# Designing a minibinder against D-malate degradation protein R

The target is D-malate degradation protein R from Serratia, possibly a single domain of it.

Target sequence: MNELHALRVFCQVVEMEGFSQAATKMGASPQPSVTYSINQLEKQFGQSLFKRSTRRFSLTSAGERCYRTAQEILRQFDQLKNDMSGDFEPTARTAAGLR

Starting binder sequence: MPRRRRPPISREVIRAQVEHIIYNLENGQYKDAADTLRYLVPDFEEIDPELADAMEEFIEAIDRGEADISAPVERLARAARRLLRELA

All structures here are computer models, and every effect on binding is predicted from their interfaces rather than measured.

## I9V/F44Y

Binder I9, in the N-terminal loop, rests against target S20 and Q21, while F44 in helix 2 makes no lasting contact with the target. Predicted affinity rises, and this variant becomes the parent. V9 keeps the same partners with a shorter side chain, and Y44 just reaches target S20. The new hydroxyl may suit that polar edge, but either swap could be responsible.

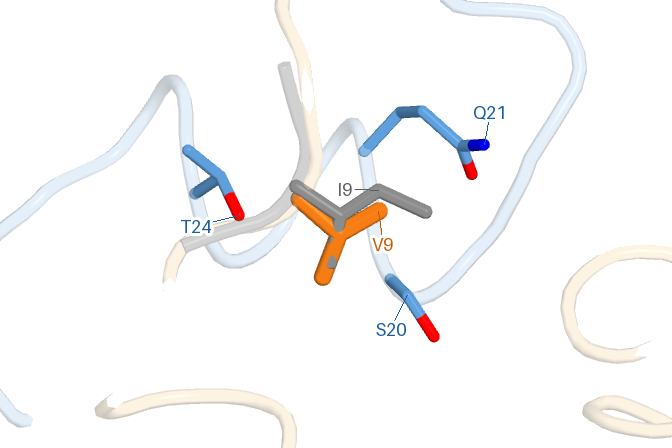
I9V beside target S20, Q21 and T24, with the old side chain in gray, the new one in orange and target residues in blue. Dashes in these pictures mark polar contacts in a single prediction; the text goes by what most predictions agree on, which may be fewer bonds.

## L40I/E45W

In binder helix 2, L40 leans on target T35 and E45 forms a salt bridge with target R55. Predicted affinity is essentially unchanged, so the parent stays. I40 only grazes target F19, S20 and T35, while W45 lies against R55 and hydrogen-bonds to the T54 backbone. Binder D53 also loses its bridge to R55. The tryptophan's contacts may offset these losses.

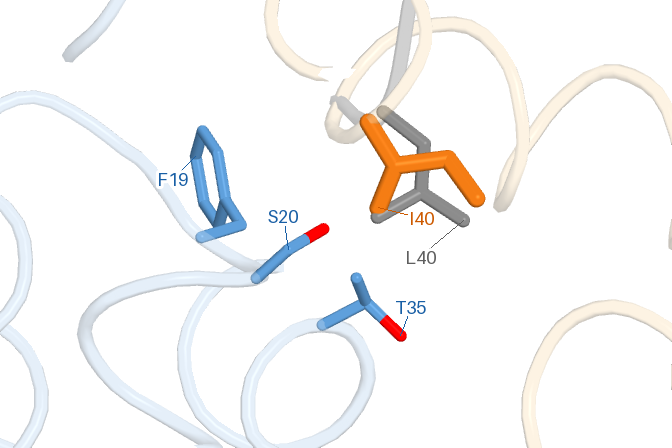
L40I with target F19, S20 and T35.

## P42V/A52D

Binder P42, in helix 2, sits against target R56 and F57, and A52 in helix 3 brushes target R55. Predicted affinity falls sharply, and the parent is kept. The model cannot place this variant reliably, so there are no new contacts to interpret. A branched valine might fit poorly, or aspartate might destabilize helix 3, but both are conjecture.

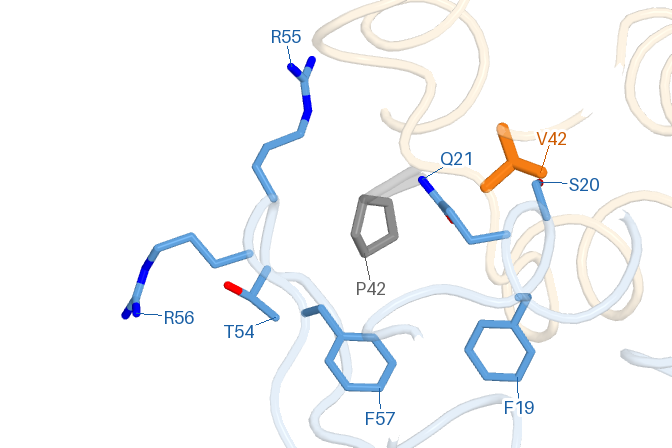
P42V, laid onto the parent's pose, with target F19, S20, Q21 and T54 to F57.

## D32Q/R38S

Both positions are in binder helix 2: D32 has no consistent target partner, and R38 puts its positive charge close to target R52. The pair raises predicted affinity and is carried forward. Q32 still makes no regular contact, but S38 nestles against R52 and hydrogen-bonds to it, and binder D35 gains a salt bridge to the same arginine. Relief of charge repulsion is the likely explanation, although R38S is not tested alone.

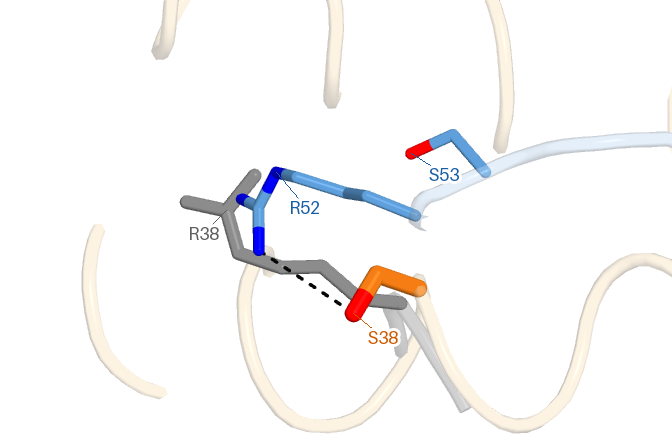
R38S with target R52 and S53.

## R3K/E45T

R3, in the binder's N-terminal loop, does not engage the target, whereas E45 pairs with target R55. Predicted affinity holds about level, and neither swap is adopted. K3 stays unengaged, and T45 makes only glancing contact with R55. The E45 salt bridge again looks dispensable, perhaps because binder D53 and E56 also supply negative charge there.

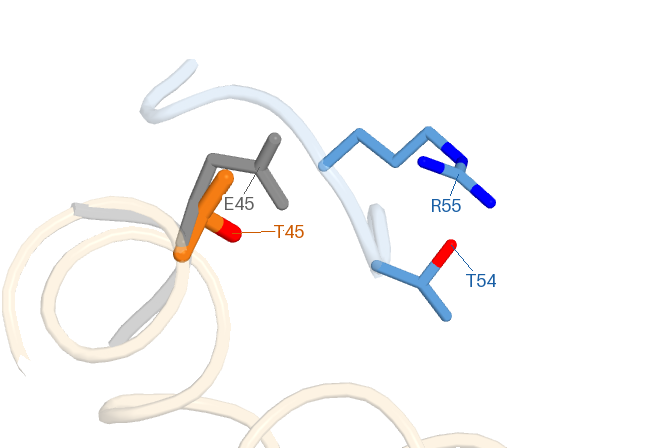
E45T with target T54 and R55.

## Y39H/D43S

Binder Y39, in helix 2, lies among target F19, T35, I38, N39 and E42, hydrogen-bonding to the last two. A turn along, D43 sits against target G18 and S20, bonding to the F19 and S20 backbone and the S20 side chain. There is a steep fall in predicted affinity, and the parent stands. H39 retains only F19, and S43 bonds to target Q21 instead. Both side chains are probably too short to reproduce the original networks.

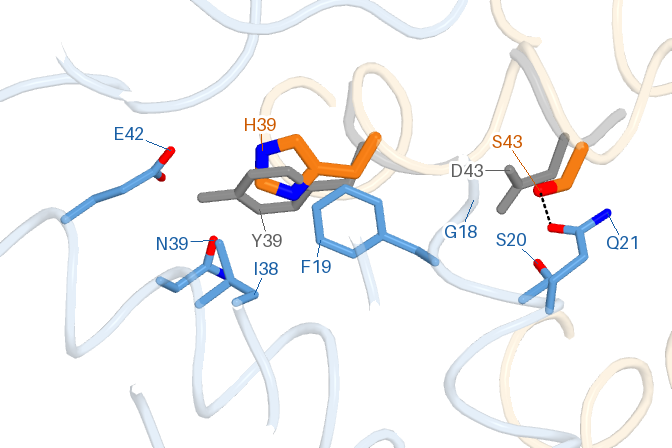
Y39H/D43S with target G18 to Q21, I38, N39 and E42.

## D43S/D63E

This variant pairs the same swap at binder D43, the partner of target G18 to S20, with one at D63, which bridges from helix 3 to target R52. Predicted affinity falls, leaving the parent in place. S43 bonds to Q21 and the S20 backbone but misses F19, and E63 loses the bridge despite keeping its charge. The drop is milder than with Y39H/D43S, suggesting that losing the tyrosine carried its own cost.

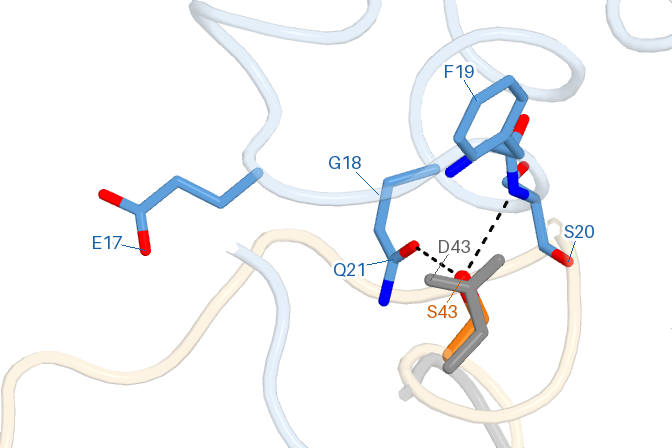
D43S with target E17 to Q21.

## S38R/E45Q

Binder S38 hydrogen-bonds to target R52, and E45 is salt-bridged to target R55. Predicted affinity drops a long way, so both swaps are discarded. R38 again brings like charges together, binder D35 loses its bridge to R52, and Q45 merely skims target T54 and R55. Since other replacements of E45 were tolerated, the restored arginine is the likelier cause.

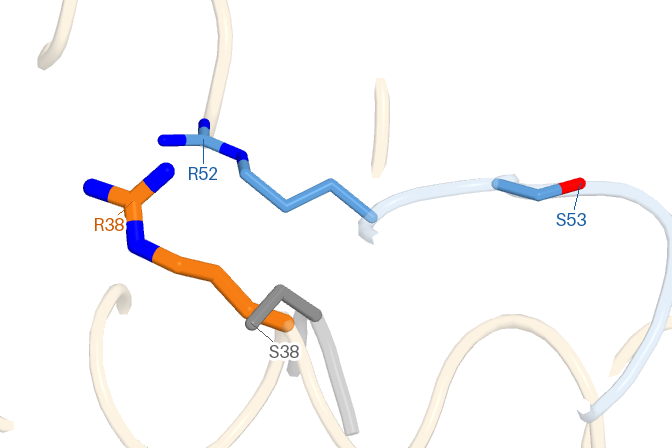
S38R with target R52 and S53.

## R6Q/Y44L

In the parent, binder loop residue R6 lies along target E17 and hydrogen-bonds to its backbone, while Y44 lightly contacts target S20. This variant has much lower predicted affinity and is set aside. Q6 only brushes target Q21, binder P7 slips off that residue, and L44 makes no persistent contact. The loop may lose its hold, or the aromatic ring at 44 may support the binder's own fold.

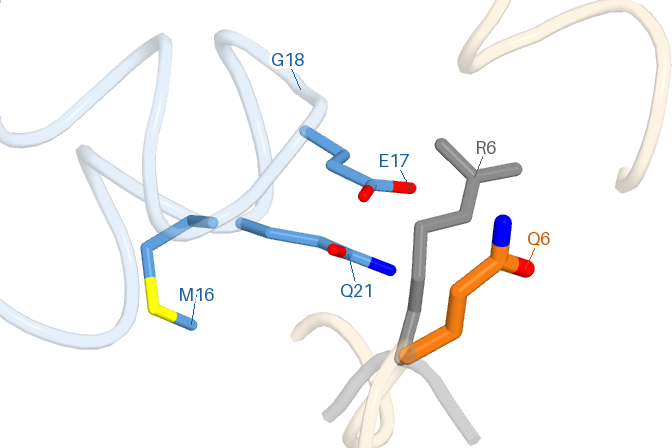
R6Q with target M16, E17, G18 and Q21.

## A34M/Y44H

Binder A34 and Y44, both in helix 2, make only marginal contact with target R52 and S20, respectively. Predicted affinity falls heavily, and the parent is retained. No dependable binding arrangement emerges, so contacts cannot explain the result. Both variants that replace Y44 fare badly, hinting at a structural role, though each carries another swap.

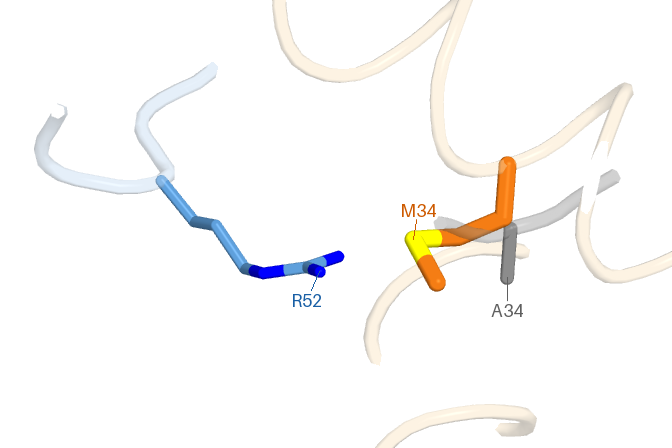
A34M with target R52.

## Y39W/D53E

Binder Y39 fits against target F19, T35 and I38 and hydrogen-bonds to N39 and E42, while D53 in helix 3 pairs with target R55. The result is a large fall in predicted affinity, and the parent stays. W39 touches the same residues but makes neither hydrogen bond, and E53 loses the bridge. Nearby, the bond from binder S38 to target R52 disappears. The bulkier ring may displace helix 2 while offering no substitute for the hydroxyl.

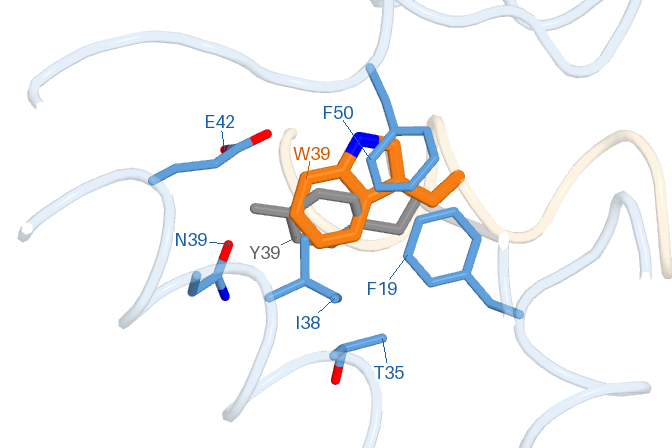
Y39W with target F19, T35, I38, N39, E42 and F50.

## Q17E/D53S

From helix 1, binder Q17 hydrogen-bonds to target S20, and D53 is salt-bridged to target R55. Predicted affinity declines, so the variant is dropped. E17 on the binder still bonds to S20, but S53 on the binder has no stable partner, and Y39 loses its bond to target N39. The missing charge pair may contribute, although L40I/E45W lost it without a net penalty.

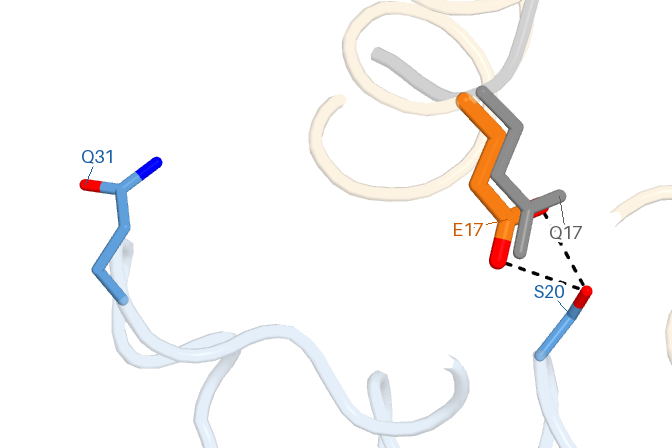
Q17E with target S20 and Q31.

## D35Y/E56P

Binder D35 bridges from helix 2 to target R52, and E56 from helix 3 to target R55. With these swaps predicted affinity falls, and the parent remains. Y35 lies against R52 and bonds to target N39, which binder Y39 no longer does. P56 loses touch with the target, and binder D53 releases R55. The new contacts apparently cannot repay the lost charge pairs, and proline may also distort helix 3.

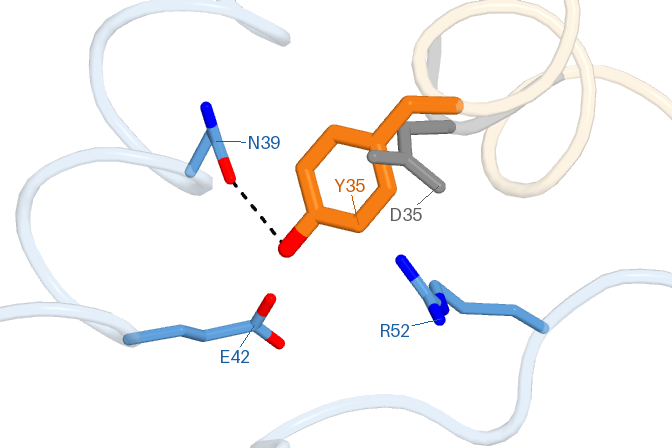
D35Y with target N39, E42 and R52.

## M1S/P42A

Binder M1 has no regular contact with the target, while P42 is tucked against target R55, R56 and F57. Predicted affinity goes up, making this the new parent. S1 remains free, A42 keeps the proline's partners, and neighboring V41 now meets target S53. Alanine plausibly gives helix 2 a more regular backbone while still fitting a tight space, though M1S could contribute.

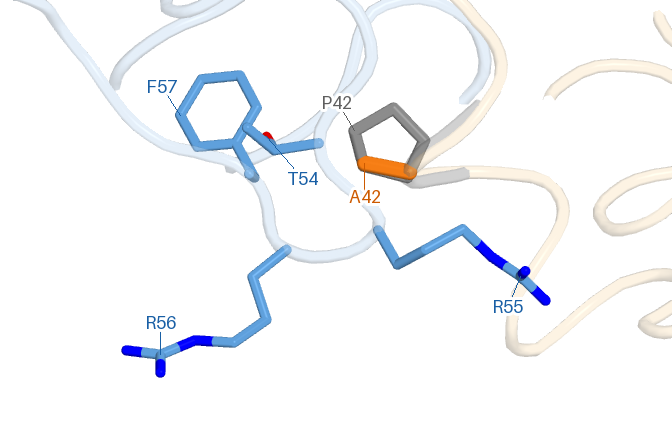
P42A with target T54 to F57.

## A42G/I59S

Binder A42 contacts target R55 to F57, and I59 in helix 3 rests on target S53. Predicted affinity falls, and the parent is unchanged. G42 trades those contacts for a backbone hydrogen bond with target T54, while S59 hardly reaches S53. Farther off, binder Q17, H20 and T36 lose contact with target Q31, P32 and T35. Removing nonpolar bulk seems to let the binder shift, and glycine may loosen the helix.

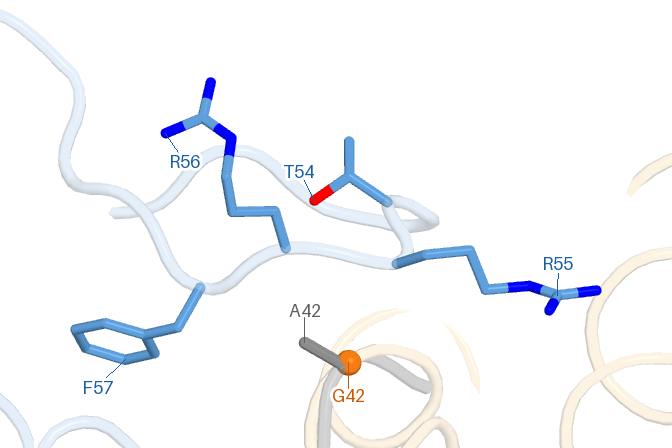
A42G with target T54 to F57.

## V13I/Q17K

In binder helix 1, V13 sits against target S20, A23 and T24, while Q17 bonds to S20 and touches Q31. Predicted affinity comes out lower, so neither swap is kept. I13 preserves the valine's contacts, but K17 gives up the hydrogen bond and only grazes target Q31 and P32. Lysine cannot accept a hydrogen bond as glutamine can, which may account for the decline.

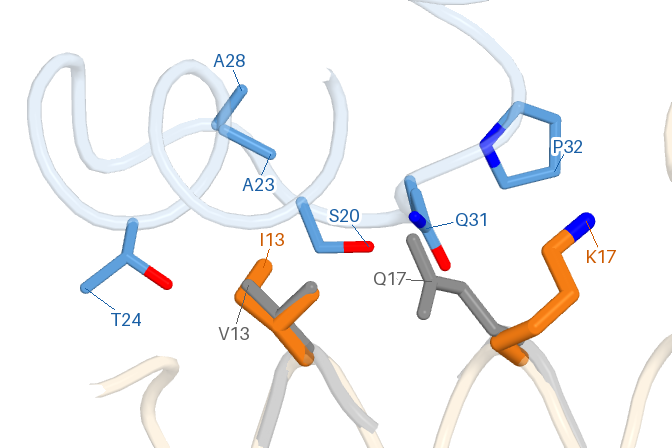
V13I/Q17K with target S20, A23, T24, A28, Q31 and P32.

## D43E/D53N

Binder D43 hydrogen-bonds to target F19 and S20, and D53 pairs with target R55. The swaps lower predicted affinity, and the parent is kept. E43 preserves those bonds and adds the Q21 backbone, while N53 replaces the salt bridge with a neutral hydrogen bond. Binder Q17 and H20 lose target Q31 and P32, and S38 loses its backbone bond to target S53. The longer acid may nudge the binder out of position, or the lost charge may matter.

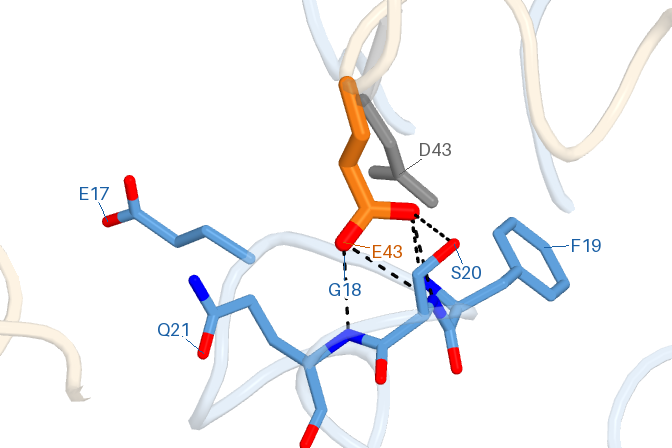
D43E with target E17 to Q21.

## What the target wants from a binder

The best design carries M1S/I9V/D32Q/R38S/P42A/F44Y. Its modelled interface is confident, and its predicted affinity is far above that of the start.

Final binder sequence: SPRRRRPPVSREVIRAQVEHIIYNLENGQYKQAADTLSYLVADYEEIDPELADAMEEFIEAIDRGEADISAPVERLARAARRLLRELA

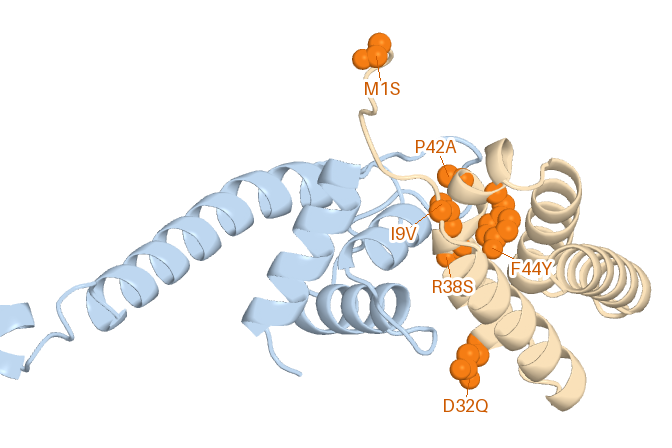
The final complex, with the target in pale blue, the binder in pale orange and side chains that differ from the start as orange spheres.

Because the swaps come in pairs, preferences at single positions are inferences. The predictions favor an interface centered on binder helix 2. Tyrosine at 39 combines packing against target F19, T35 and I38 with hydrogen bonds to N39 and E42, and aspartate at 43 grips the F19 and S20 backbone. Variants with smaller or larger residues at either position all lose predicted affinity. Alanine is the favored fit at 42, against target R55 to F57, and tyrosine is worth keeping at 44 despite its slight contact.

Around target R52 and R55, the predictions favor small polar or acidic binder residues: serine at 38, aspartates at 35, 53 and 63, and glutamate at 56. Position 45 is more permissive. At the margins, the best design uses binder R6, V9, V13 and Q17 along target S20 to Q31, and I59 against target S53.

The predictions argue against positive charge beside target R52, lysine at binder position 17, and glycine or proline in the contacting helices. Even lengthening an aspartate to glutamate can cost a salt bridge, so reach appears to matter as well as charge.